Researcher: The target is Protein TusB from Candidatus Erwinia haradaeae, and the binder is a nanobody. Residues are numbered sequentially along each chain as shown.

Target sequence: MLHTISRSPFYCDFPAILRLMSAGDDVLLLEDGVLSAIQGAETLKGLLNIMISLYILKEDLIARGLLIYISPQAQVISYDGFIELKIQHAQQISW

Starting nanobody, the first parent sequence: QVQLVESGGGLVQPGRSLRLSCAASGYRIGLFPTAWYRQAPGKQRELVASIDTLGSINYADSVKGRFTISRDNGKNTVYLQMNSLKPEDTAVYYCNVNNGKYWGQGTQVTVSS

The two are predicted to dock like this:
């Protein structure tokens, strides 16, 4: 399953979102959702503890000046990589 | 569907070179991180070399200076140039995309007299 998170952790119930994820799910952070993966953030710790694959849209990091602040444990991908990720998943949930 | 096909393995003498290829289909090389792993008999699979989506490259200490990972987006292929081969490099070499999500079937490299 693919989860896309576009809202910042300040504007959503992030713990509730995490409870709906399963090991082996893919998680893509885009728009303000990229804030959840800043190095040292509690939201990043929560994501890494559930054994998901974590992706972050490069374009949204660059637009916010955040590329250098993102944990190396997350996979930065381009918009074309995002399209490929969507093609590979039959089901997705947007948050 | 993502498919990865390794080629270029074989039997070679110590000190010689081989070039492995990983041809991808079902997606475009470079959209996800790509790596070469190897597994010798009785050992765990180990990372040999990787290249991420930003172009950052990492090598295992045991191969630094001897092996080079590269990619050719036009041919949709990732390469591993293996120079100064040693018997310790004998293993099945696997291409991997997306941090363990997609694997090829492997190509055998044997380095012996």
């Amino acid at each position: 399953m693919l989860h896309t998170i576009s809202r910042s952790p300040f504007y959503c119930d992030f713990p509730a979102i995490l409870r709906l994820m399963s090991a082996g799910d893919d998680v893509l952070l885009l728009e303000d959702g990229v804030l959840s993966a800043i190095q040292g953030a509690e939201t990043l710790k929560g994501l890494l503890n559930i054994m998901i694959s974590l992706y972050i849209l490069k374009e949204d990091l660059i637009a916010r000046g955040l590329l250098i602040y993102i944990s190396p444990q997350a996979q930065v991908i381009s918009y074309d990589g995002f399209i490929e990720l969507k093609i590979q998943h039959a089901q997705q949930i947007s948050w | 569907q993502v498919q990865l096909v390794e080629s270029g393995g074989g039997l070679v003498q110590p000190g010689r070179s081989l070039r492995l290829s990983c041809a991808a289909s079902g997606y475009r090389i470079g959209l996800f991180p790509t790596a070469w792993y190897r597994q010798a008999p009785g050992k765990q699979r180990e990372l040999v070399a990787s290249i991420d989506t930003l172009g950052s490259i990492n090598y295992a200490d045991s191969v630094k200076g001897r092996f080079t990972i590269s990619r050719d987006n036009g041919k949709n292929t990732v390469y591993l140039q293996m120079n100064s081969l040693k018997p310790e490099d004998t293993a099945v070499y696997y291409c991997n995309v997306n941090n363990g999500k997609y694997w090829g079937q492997g190509t055998q490299v044997t380095v012996s007299s």

Everything here is computed rather than measured: the structures, and every call of better or worse, rest on how a structure prediction model judges the interface, with no binding experiment behind them. The first variant carries L31I, in CDR1. What does that mutation do?

Modeller: Predicted affinity falls sharply, so the parent sequence stays as it is. Leu31 of the nanobody rests against Asp80, Gly81 and Glu84 at the start of a target helix. With Ile31, the model no longer places any contact there with confidence. The two side chains match in size and polarity, so the likeliest culprit is shape: isoleucine branches closer to the backbone and may not fill the same space.

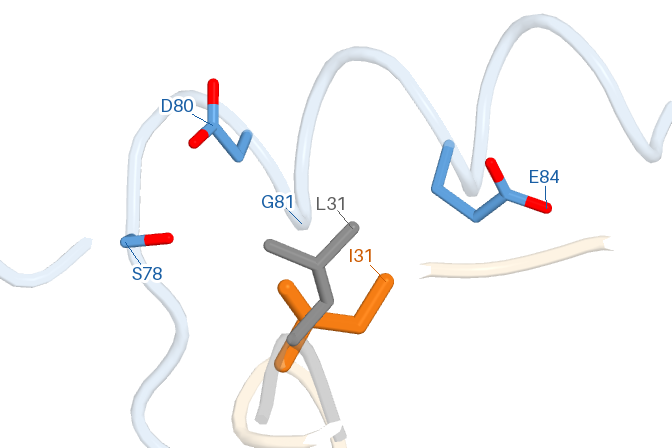
Close-up of L31I, with the old side chain in gray, the new one in orange and target residues Ser78, Asp80, Gly81 and Glu84 in blue. Dashes in these pictures mark polar contacts in a single prediction; the text follows the consensus of the predictions, so the two can differ.

Researcher: Next door in CDR1 is Phe32. What about F32W?

Modeller: This variant is less likely to bind, by the model, and it is not kept. Phe32 sits among the target's Tyr55, Ile77, Glu84 and Leu85, a mostly greasy patch between a strand and a helix. Trp32 has no contact the model is sure of. Tryptophan is also aromatic but bulkier, so the pocket may simply lack room for it.

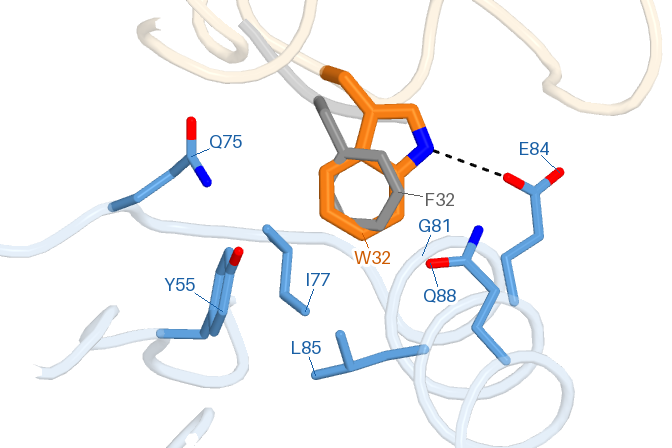
Close-up of F32W beside target residues Tyr55, Gln75, Ile77, Gly81, Glu84, Leu85 and Gln88.

Researcher: Moving to CDR3, what happens with Y102L?

Modeller: Hardly anything: predicted affinity stays about level, and the parent sequence keeps its tyrosine. Tyr102 hydrogen-bonds to the target's Gln88 and lies against it. Leu102, whose side chain cannot hydrogen-bond, makes no lasting contact with the target. Since losing the contact costs so little, it probably contributes little to the predicted binding.

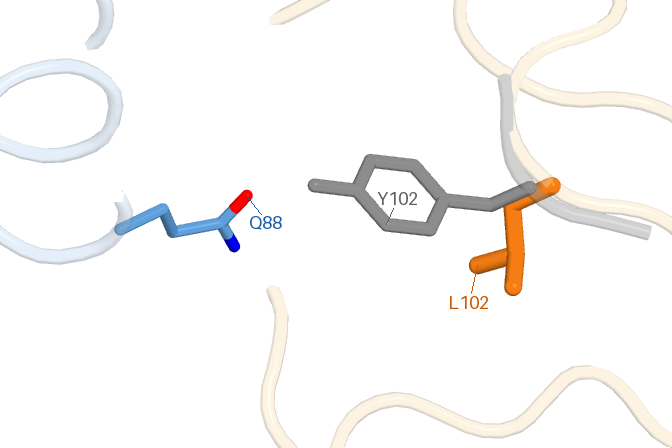
Close-up of Y102L near target residue Gln88.

Researcher: The next variant carries two mutations, F32Y in CDR1 and T53I in CDR2. How does the pair fare?

Modeller: Predicted affinity drops a long way, and neither mutation is carried forward. In the parent sequence, Phe32 fills the patch around Tyr55, Ile77, Glu84 and Leu85, while the side chain of Thr53 hydrogen-bonds to the backbone of the target's Val76. Neither Tyr32 nor Ile53 has a confidently predicted contact. Tyrosine brings a polar hydroxyl to a greasy site, and isoleucine removes the hydroxyl that Thr53 uses, so either change could hurt. The pair cannot say which one matters more.

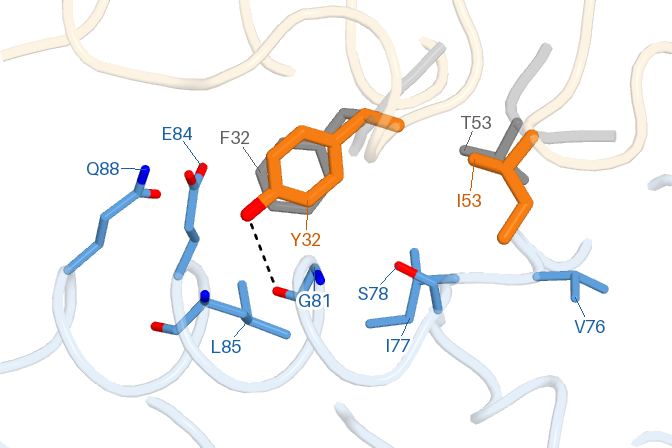
Close-up of F32Y and T53I with target residues Val76, Ile77, Ser78, Gly81, Glu84, Leu85 and Gln88.

Researcher: Back in CDR3, consider K101I.

Modeller: The model makes this variant much less likely to bind, and Lys101 stays. That lysine forms a salt bridge with the target's Asp26. Isoleucine has no charge to offer the aspartate, and no contact is confidently predicted for it. Loss of the charge pairing is the natural inference.

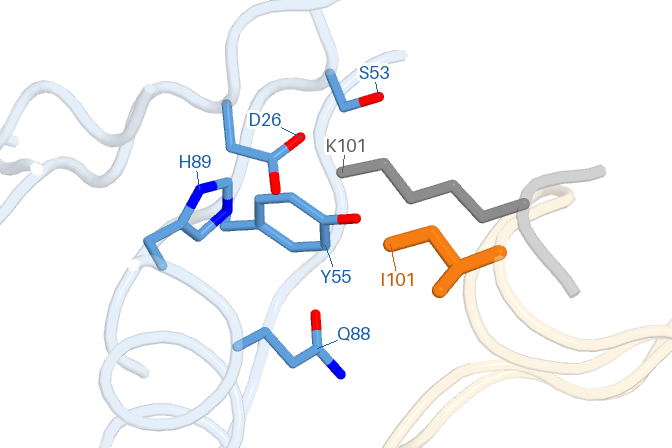
Close-up of K101I with target residues Asp26, Ser53, Tyr55, Gln88 and His89.

Researcher: T53S alters the CDR2 threonine on its own, and keeps a hydroxyl. Does that suffice?

Modeller: It doesn't seem to: predicted affinity falls, though less steeply than with K101I, and the parent sequence is unchanged. Thr53 bonds through its side chain to the backbone of Val76. Serine could in principle do the same, yet the model shows no dependable contact for Ser53. Serine lacks threonine's methyl group, and that small loss of bulk may leave the hydroxyl less well held.

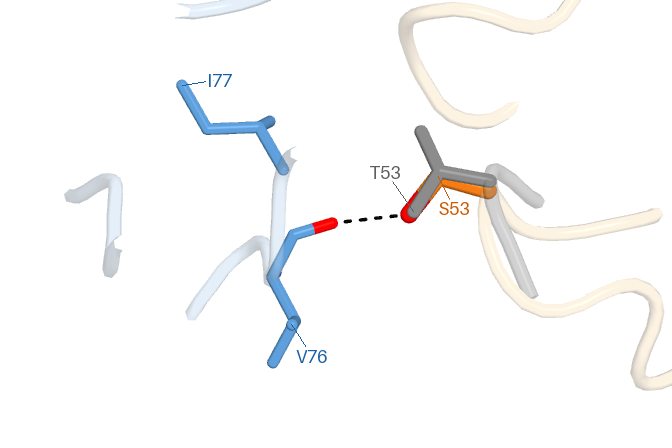
Close-up of T53S with target residues Val76 and Ile77.

Researcher: Another pair: L31V in CDR1 with Y102T in CDR3.

Modeller: This one is far less likely to bind, by the model, and both mutations are dropped. Leu31 gives up its packing on Asp80, Gly81 and Glu84, and Tyr102 its hydrogen bond and packing at Gln88; neither replacement gains a confident contact. Valine is smaller than leucine, so it may reach the helix less well. Y102L alone costs almost nothing, which points suspicion at position 31, but threonine is not leucine and the pair leaves the question open.

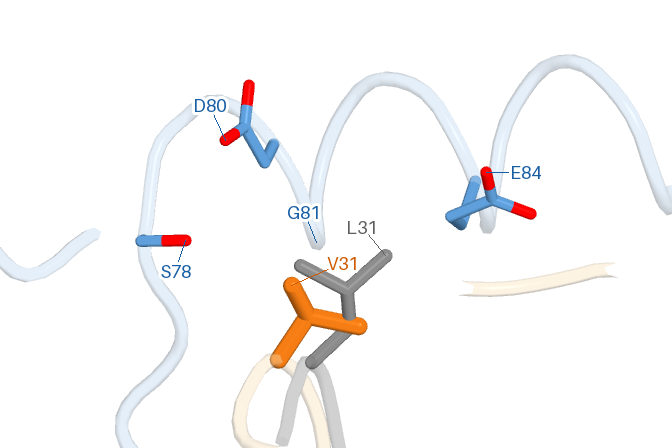
Close-up of L31V with target residues Ser78, Asp80, Gly81 and Glu84.

Researcher: What if position 102 takes a charge instead, with Y102R?

Modeller: Predicted affinity is again about the same, and the parent sequence stands. Tyr102's hydrogen bond and packing at Gln88 give way to a passing touch from Arg102. Gln88 is uncharged, so arginine's positive charge has no obvious partner in it. As with leucine here, weakening this contact makes little difference to the prediction.

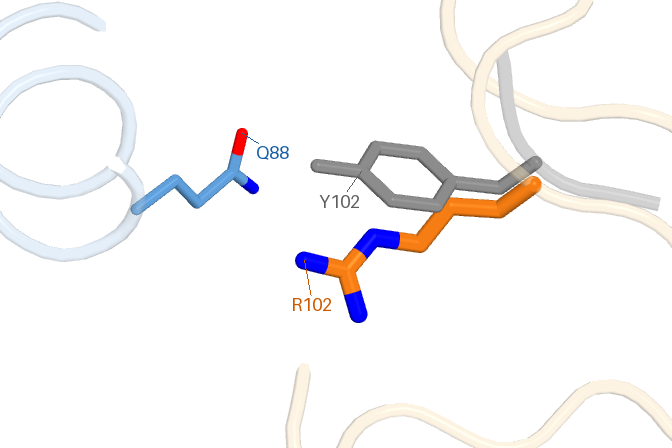
Close-up of Y102R near target residue Gln88.

Researcher: Arg28, in CDR1, already carries a charge. What does R28Y do?

Modeller: It brings a large fall in predicted affinity, so Arg28 remains. The arginine only grazes the target's Asp80 in the parent model, and Tyr28 has no confident contact at all. Trading a positive charge for a neutral ring near an acidic residue is plausibly unfavorable. Still, so slight a contact does not fully account for so large a drop.

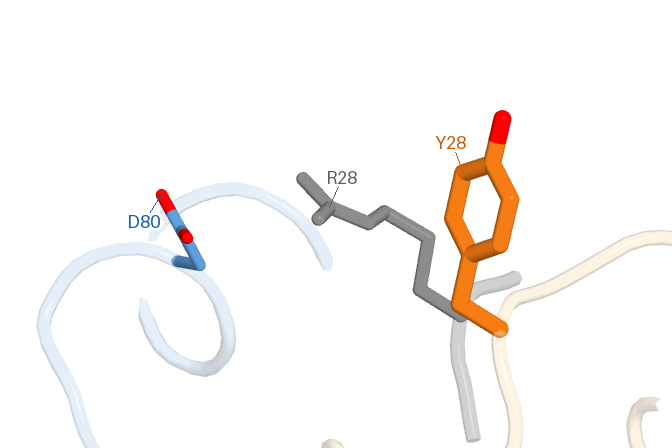
Close-up of R28Y near target residue Asp80.

Researcher: The next variant has two CDR1 mutations, G26N and L31G.

Modeller: Predicted affinity rises, and both mutations enter the parent sequence. Gly26 merely brushes Glu84, whereas Asn26 makes a hydrogen bond from its backbone to Gln88. Leu31's packing on Asp80, Gly81 and Glu84 disappears, but Gly31 forms a backbone-to-backbone hydrogen bond with Ser78.

Elsewhere, the backbones of Arg28 and Thr53 gain hydrogen bonds to Glu84 and Lys58, and Thr53 also packs on Ile77; Tyr102 loses its contacts with Gln88. The loop seems to settle differently, with backbone bonds replacing side-chain packing. How much each mutation contributes is unresolved.

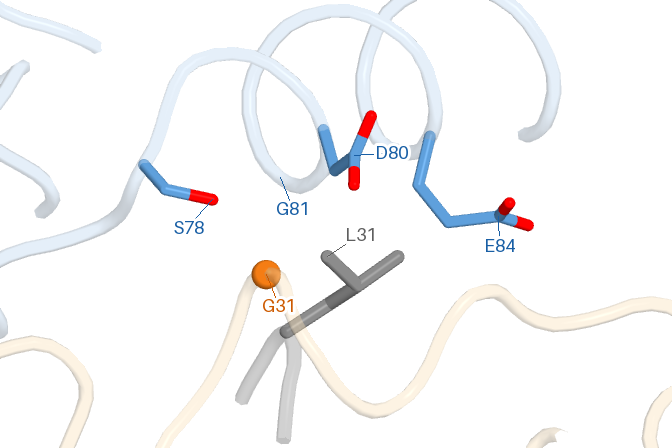
Close-up of L31G with target residues Ser78, Asp80, Gly81 and Glu84.

Researcher: On that new parent sequence, what does P33A change in CDR1?

Modeller: The variant is more likely to bind, by the model, and P33A is carried forward too. Pro33 lies against the target's Gln75; Ala33 instead makes a hydrogen bond to Gln75 through its backbone. Proline's ring restricts its own backbone, so the smaller, freer alanine may make that bond possible.

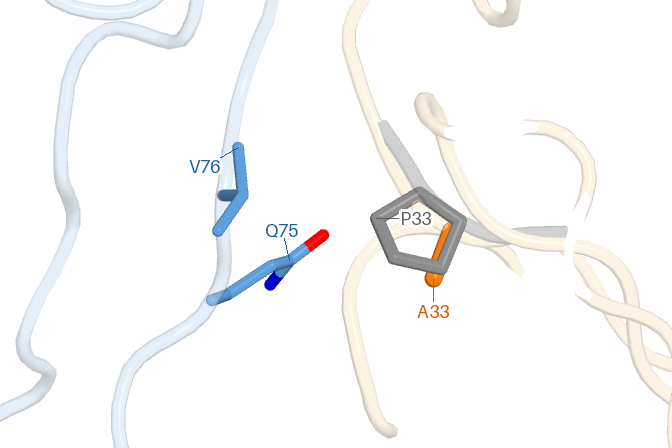
Close-up of P33A with target residues Gln75 and Val76.

Researcher: Position 31 is now glycine. Does G31I alter the picture?

Modeller: Not noticeably: predicted affinity is about unchanged, and Gly31 stays. Its backbone bond to Ser78 is replaced by faint contacts from Ile31 to Ile77, Asp80, Gly81 and Glu84. Tyr102 regains its hydrogen bond to Gln88, but Tyr27 no longer packs on Glu84, Arg28's backbone bond to Glu84 goes, and Phe32 leaves Gly81. The added greasy bulk may roughly offset those losses.

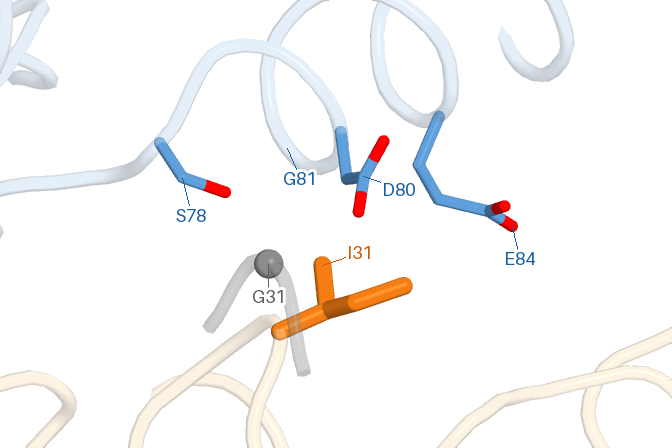
Close-up of G31I with target residues Ser78, Asp80, Gly81 and Glu84.

Researcher: And G31T, at the same position?

Modeller: Here predicted affinity falls, and the parent sequence is retained. Thr31 makes the same faint contacts as Ile31, and the bond to Ser78 is lost again. Tyr102 recovers its bond to Gln88, while Tyr27's packing on Glu84 and the backbone bonds of Arg28 to Glu84 and Thr53 to Lys58 vanish. Threonine is smaller and more polar than isoleucine, so it may repay less of what the loop gives up.

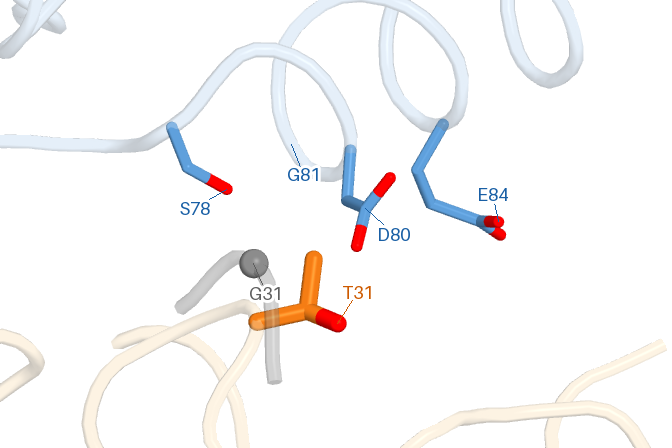
Close-up of G31T with target residues Ser78, Asp80, Gly81 and Glu84.

Researcher: R28K keeps the positive charge in CDR1. What follows?

Modeller: Predicted affinity holds about steady, so Arg28 is left in place. In the current parent sequence it packs on Asp80 and Ile83, and its backbone bonds to Glu84. Lys28 keeps the backbone bond and packs on Asp80 and Glu84. Both side chains are long and positive, which suits this acidic stretch of the target; set beside the steep drop with R28Y, that suggests charge counts for more than the exact residue.

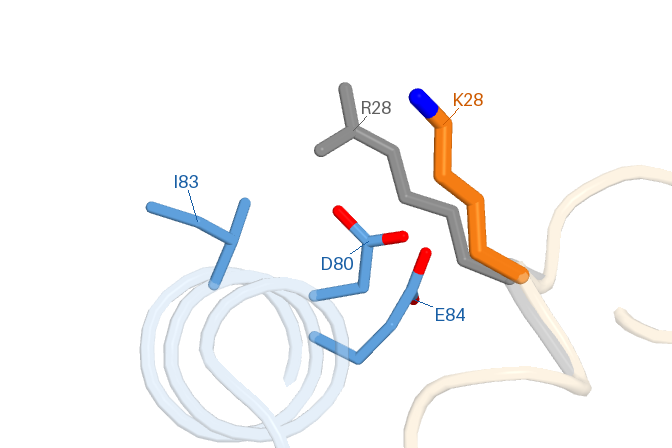
Close-up of R28K with target residues Asp80, Ile83 and Glu84.

Researcher: G31L puts leucine back at position 31, now alongside Asn26 and Ala33.

Modeller: Predicted affinity rises, and this variant becomes the parent sequence. Leu31 again packs on Asp80, Gly81 and Glu84, and Tyr102 regains its hydrogen bond to Gln88. In exchange, the loop gives up Gly31's bond to Ser78, the backbone bonds of Arg28 to Glu84 and Thr53 to Lys58, and Phe32's packing on Gly81.

Leucine's greasy bulk probably outweighs those losses. It also hints that G26N, rather than L31G, drives the gain they show together, though P33A has changed the surroundings since.

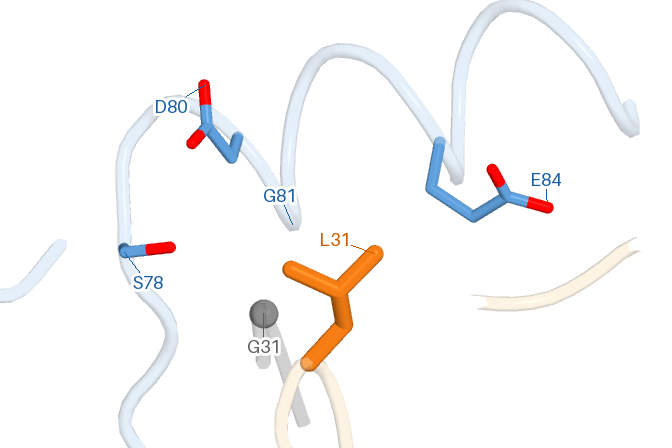
Close-up of G31L with target residues Ser78, Asp80, Gly81 and Glu84.

Researcher: In CDR2, what does T53G do?

Modeller: Predicted affinity falls steeply, and Thr53 stays. Glycine has no side chain, so the hydrogen bond to the backbone of Val76 is gone and only a slight touch remains. The disturbance spreads: Arg28 loses its packing and salt bridge with Asp80, and Tyr102 its bond to Gln88, while Phe32 gains packing on Gly81. The missing hydroxyl is the simplest explanation.

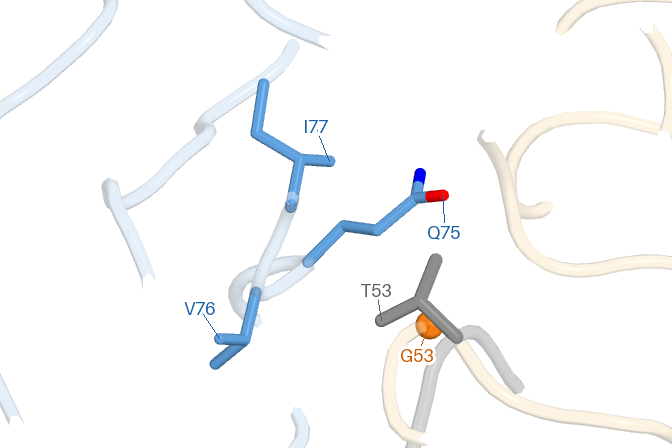
Close-up of T53G with target residues Gln75, Val76 and Ile77.

Researcher: A CDR3 pair comes next: N98L with Y102K.

Modeller: The variant is less likely to bind, by the model, and neither mutation is kept. Asn98 hydrogen-bonds to the target's Tyr55 and Gln75 and packs on Tyr55; Leu98, unable to make such bonds with its side chain, packs on Gln88 instead. Lys102 touches Gln88 only lightly, where Tyr102 bonds and packs. New packing by Phe32 on Gly81 and Asn99 on Ser53 does not make up the difference. Position 102 tolerates other changes in the starting design, so Asn98 may matter more, but this pair does not prove it.

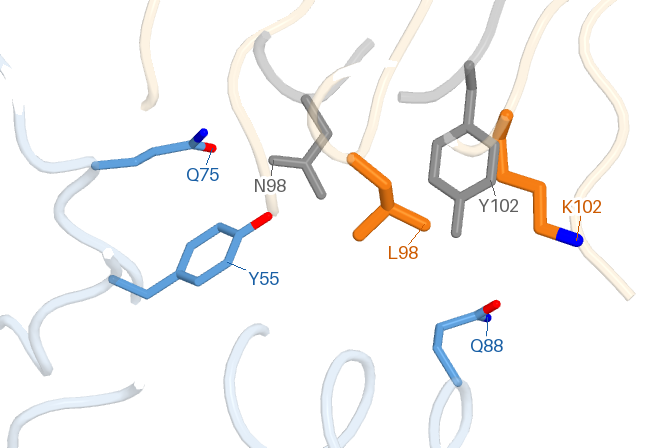
Close-up of N98L and Y102K with target residues Tyr55, Gln75 and Gln88.

Researcher: Leu54 neighbors Thr53 in CDR2. What about L54Q?

Modeller: Predicted affinity barely moves, and leucine remains. Leu54 packs on Val76. Gln54 still does, and adds packing on Lys58 plus side-chain hydrogen bonds to Lys58 and to the backbone of Val76. The contacts look richer, yet the prediction does not improve, and nothing in them explains why.

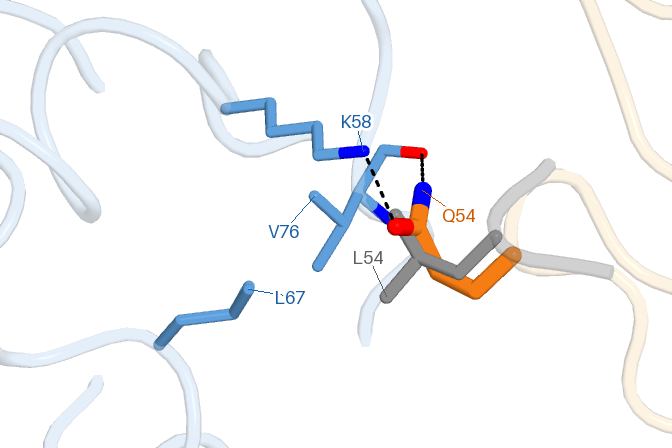
Close-up of L54Q with target residues Lys58, Leu67 and Val76.

Researcher: Consider two large aromatics together: A33F in CDR1 and T53W in CDR2.

Modeller: Predicted affinity falls heavily, and both are rejected. Phe33 keeps Ala33's backbone bond to Gln75. Trp53 packs on Leu67 and Val76 but loses Thr53's hydrogen bond to the Val76 backbone. Asn26 gains a backbone bond to Gln88 and Phe32 packs on Gly81, while Arg28 loses its packing and salt bridge with Asp80, and Leu31 its packing on Glu84. The extra bulk may push the loops out of place, though the pair cannot show which residue is to blame.

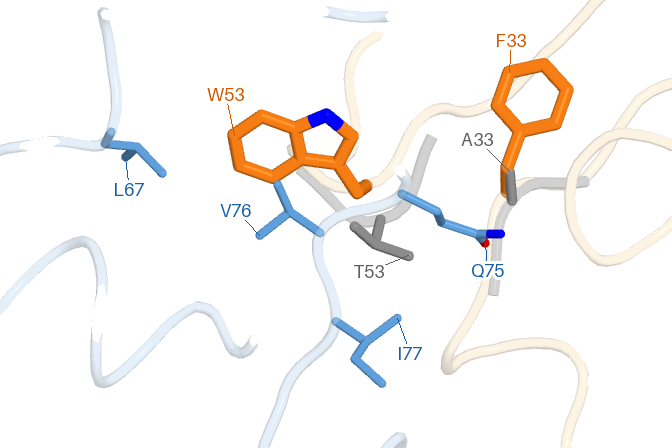
Close-up of T53W and A33F with target residues Leu67, Gln75, Val76 and Ile77.

Researcher: Which sequence stands at the end?

Modeller: The G31L variant remains the best. Because it restores the original leucine, it differs from the starting nanobody by just G26N and P33A. Its predicted affinity is far higher than the start's, with moderate confidence in the modelled interface.

Final nanobody: QVQLVESGGGLVQPGRSLRLSCAASNYRIGLFATAWYRQAPGKQRELVASIDTLGSINYADSVKGRFTISRDNGKNTVYLQMNSLKPEDTAVYYCNVNNGKYWGQGTQVTVSS

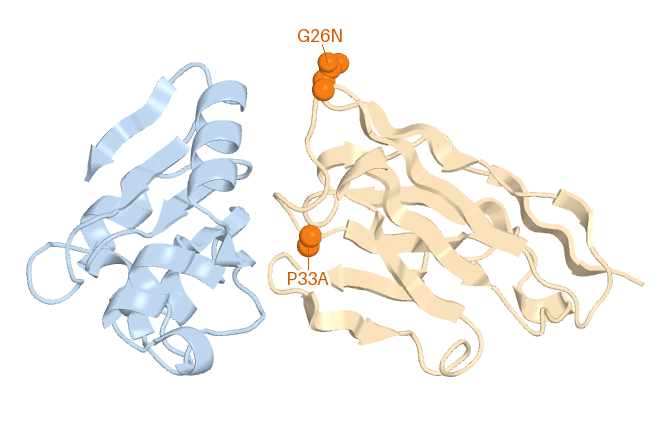
The whole final complex, with the target in pale blue, the nanobody in pale orange and the side chains that differ from the start as orange spheres.

Researcher: What, then, does this target want from a binder?

Modeller: The predictions favor a greasy CDR1 tip flanked by well-placed charge and hydrogen bonds. Position 31 favors leucine against Asp80, Gly81 and Glu84; isoleucine and threonine do not match it, and valine fails in a pair. Glycine is workable there, but less favored once Asn26 and Ala33 are present. Position 32 favors phenylalanine in the patch around Tyr55, Ile77 and Leu85. Tryptophan looks too large, and tyrosine is doubtful, having been seen only alongside T53I.

Charge matters at two places. Position 101 favors lysine facing Asp26, and a neutral greasy residue there is best avoided. Position 28 favors arginine or lysine near Asp80, not tyrosine.

Position 53 favors threonine, whose side chain bonds to the Val76 backbone. Serine and glycine both do worse, and isoleucine and tryptophan appear only in pairs that fail. Position 33 favors alanine over proline, with its backbone bonded to Gln75; phenylalanine keeps that bond but is untested alone. Asparagine looks sensible at 98, where it bonds to Tyr55 and Gln75, and at 26, though neither has been isolated.

Positions 54 and 102 are more forgiving: glutamine at 54, and leucine or arginine at 102, leave the prediction about level. The broader lesson is that added contacts do not guarantee a better prediction. Keeping the residues that already fit, and freeing a constrained backbone as P33A seems to, is what the model rewards here.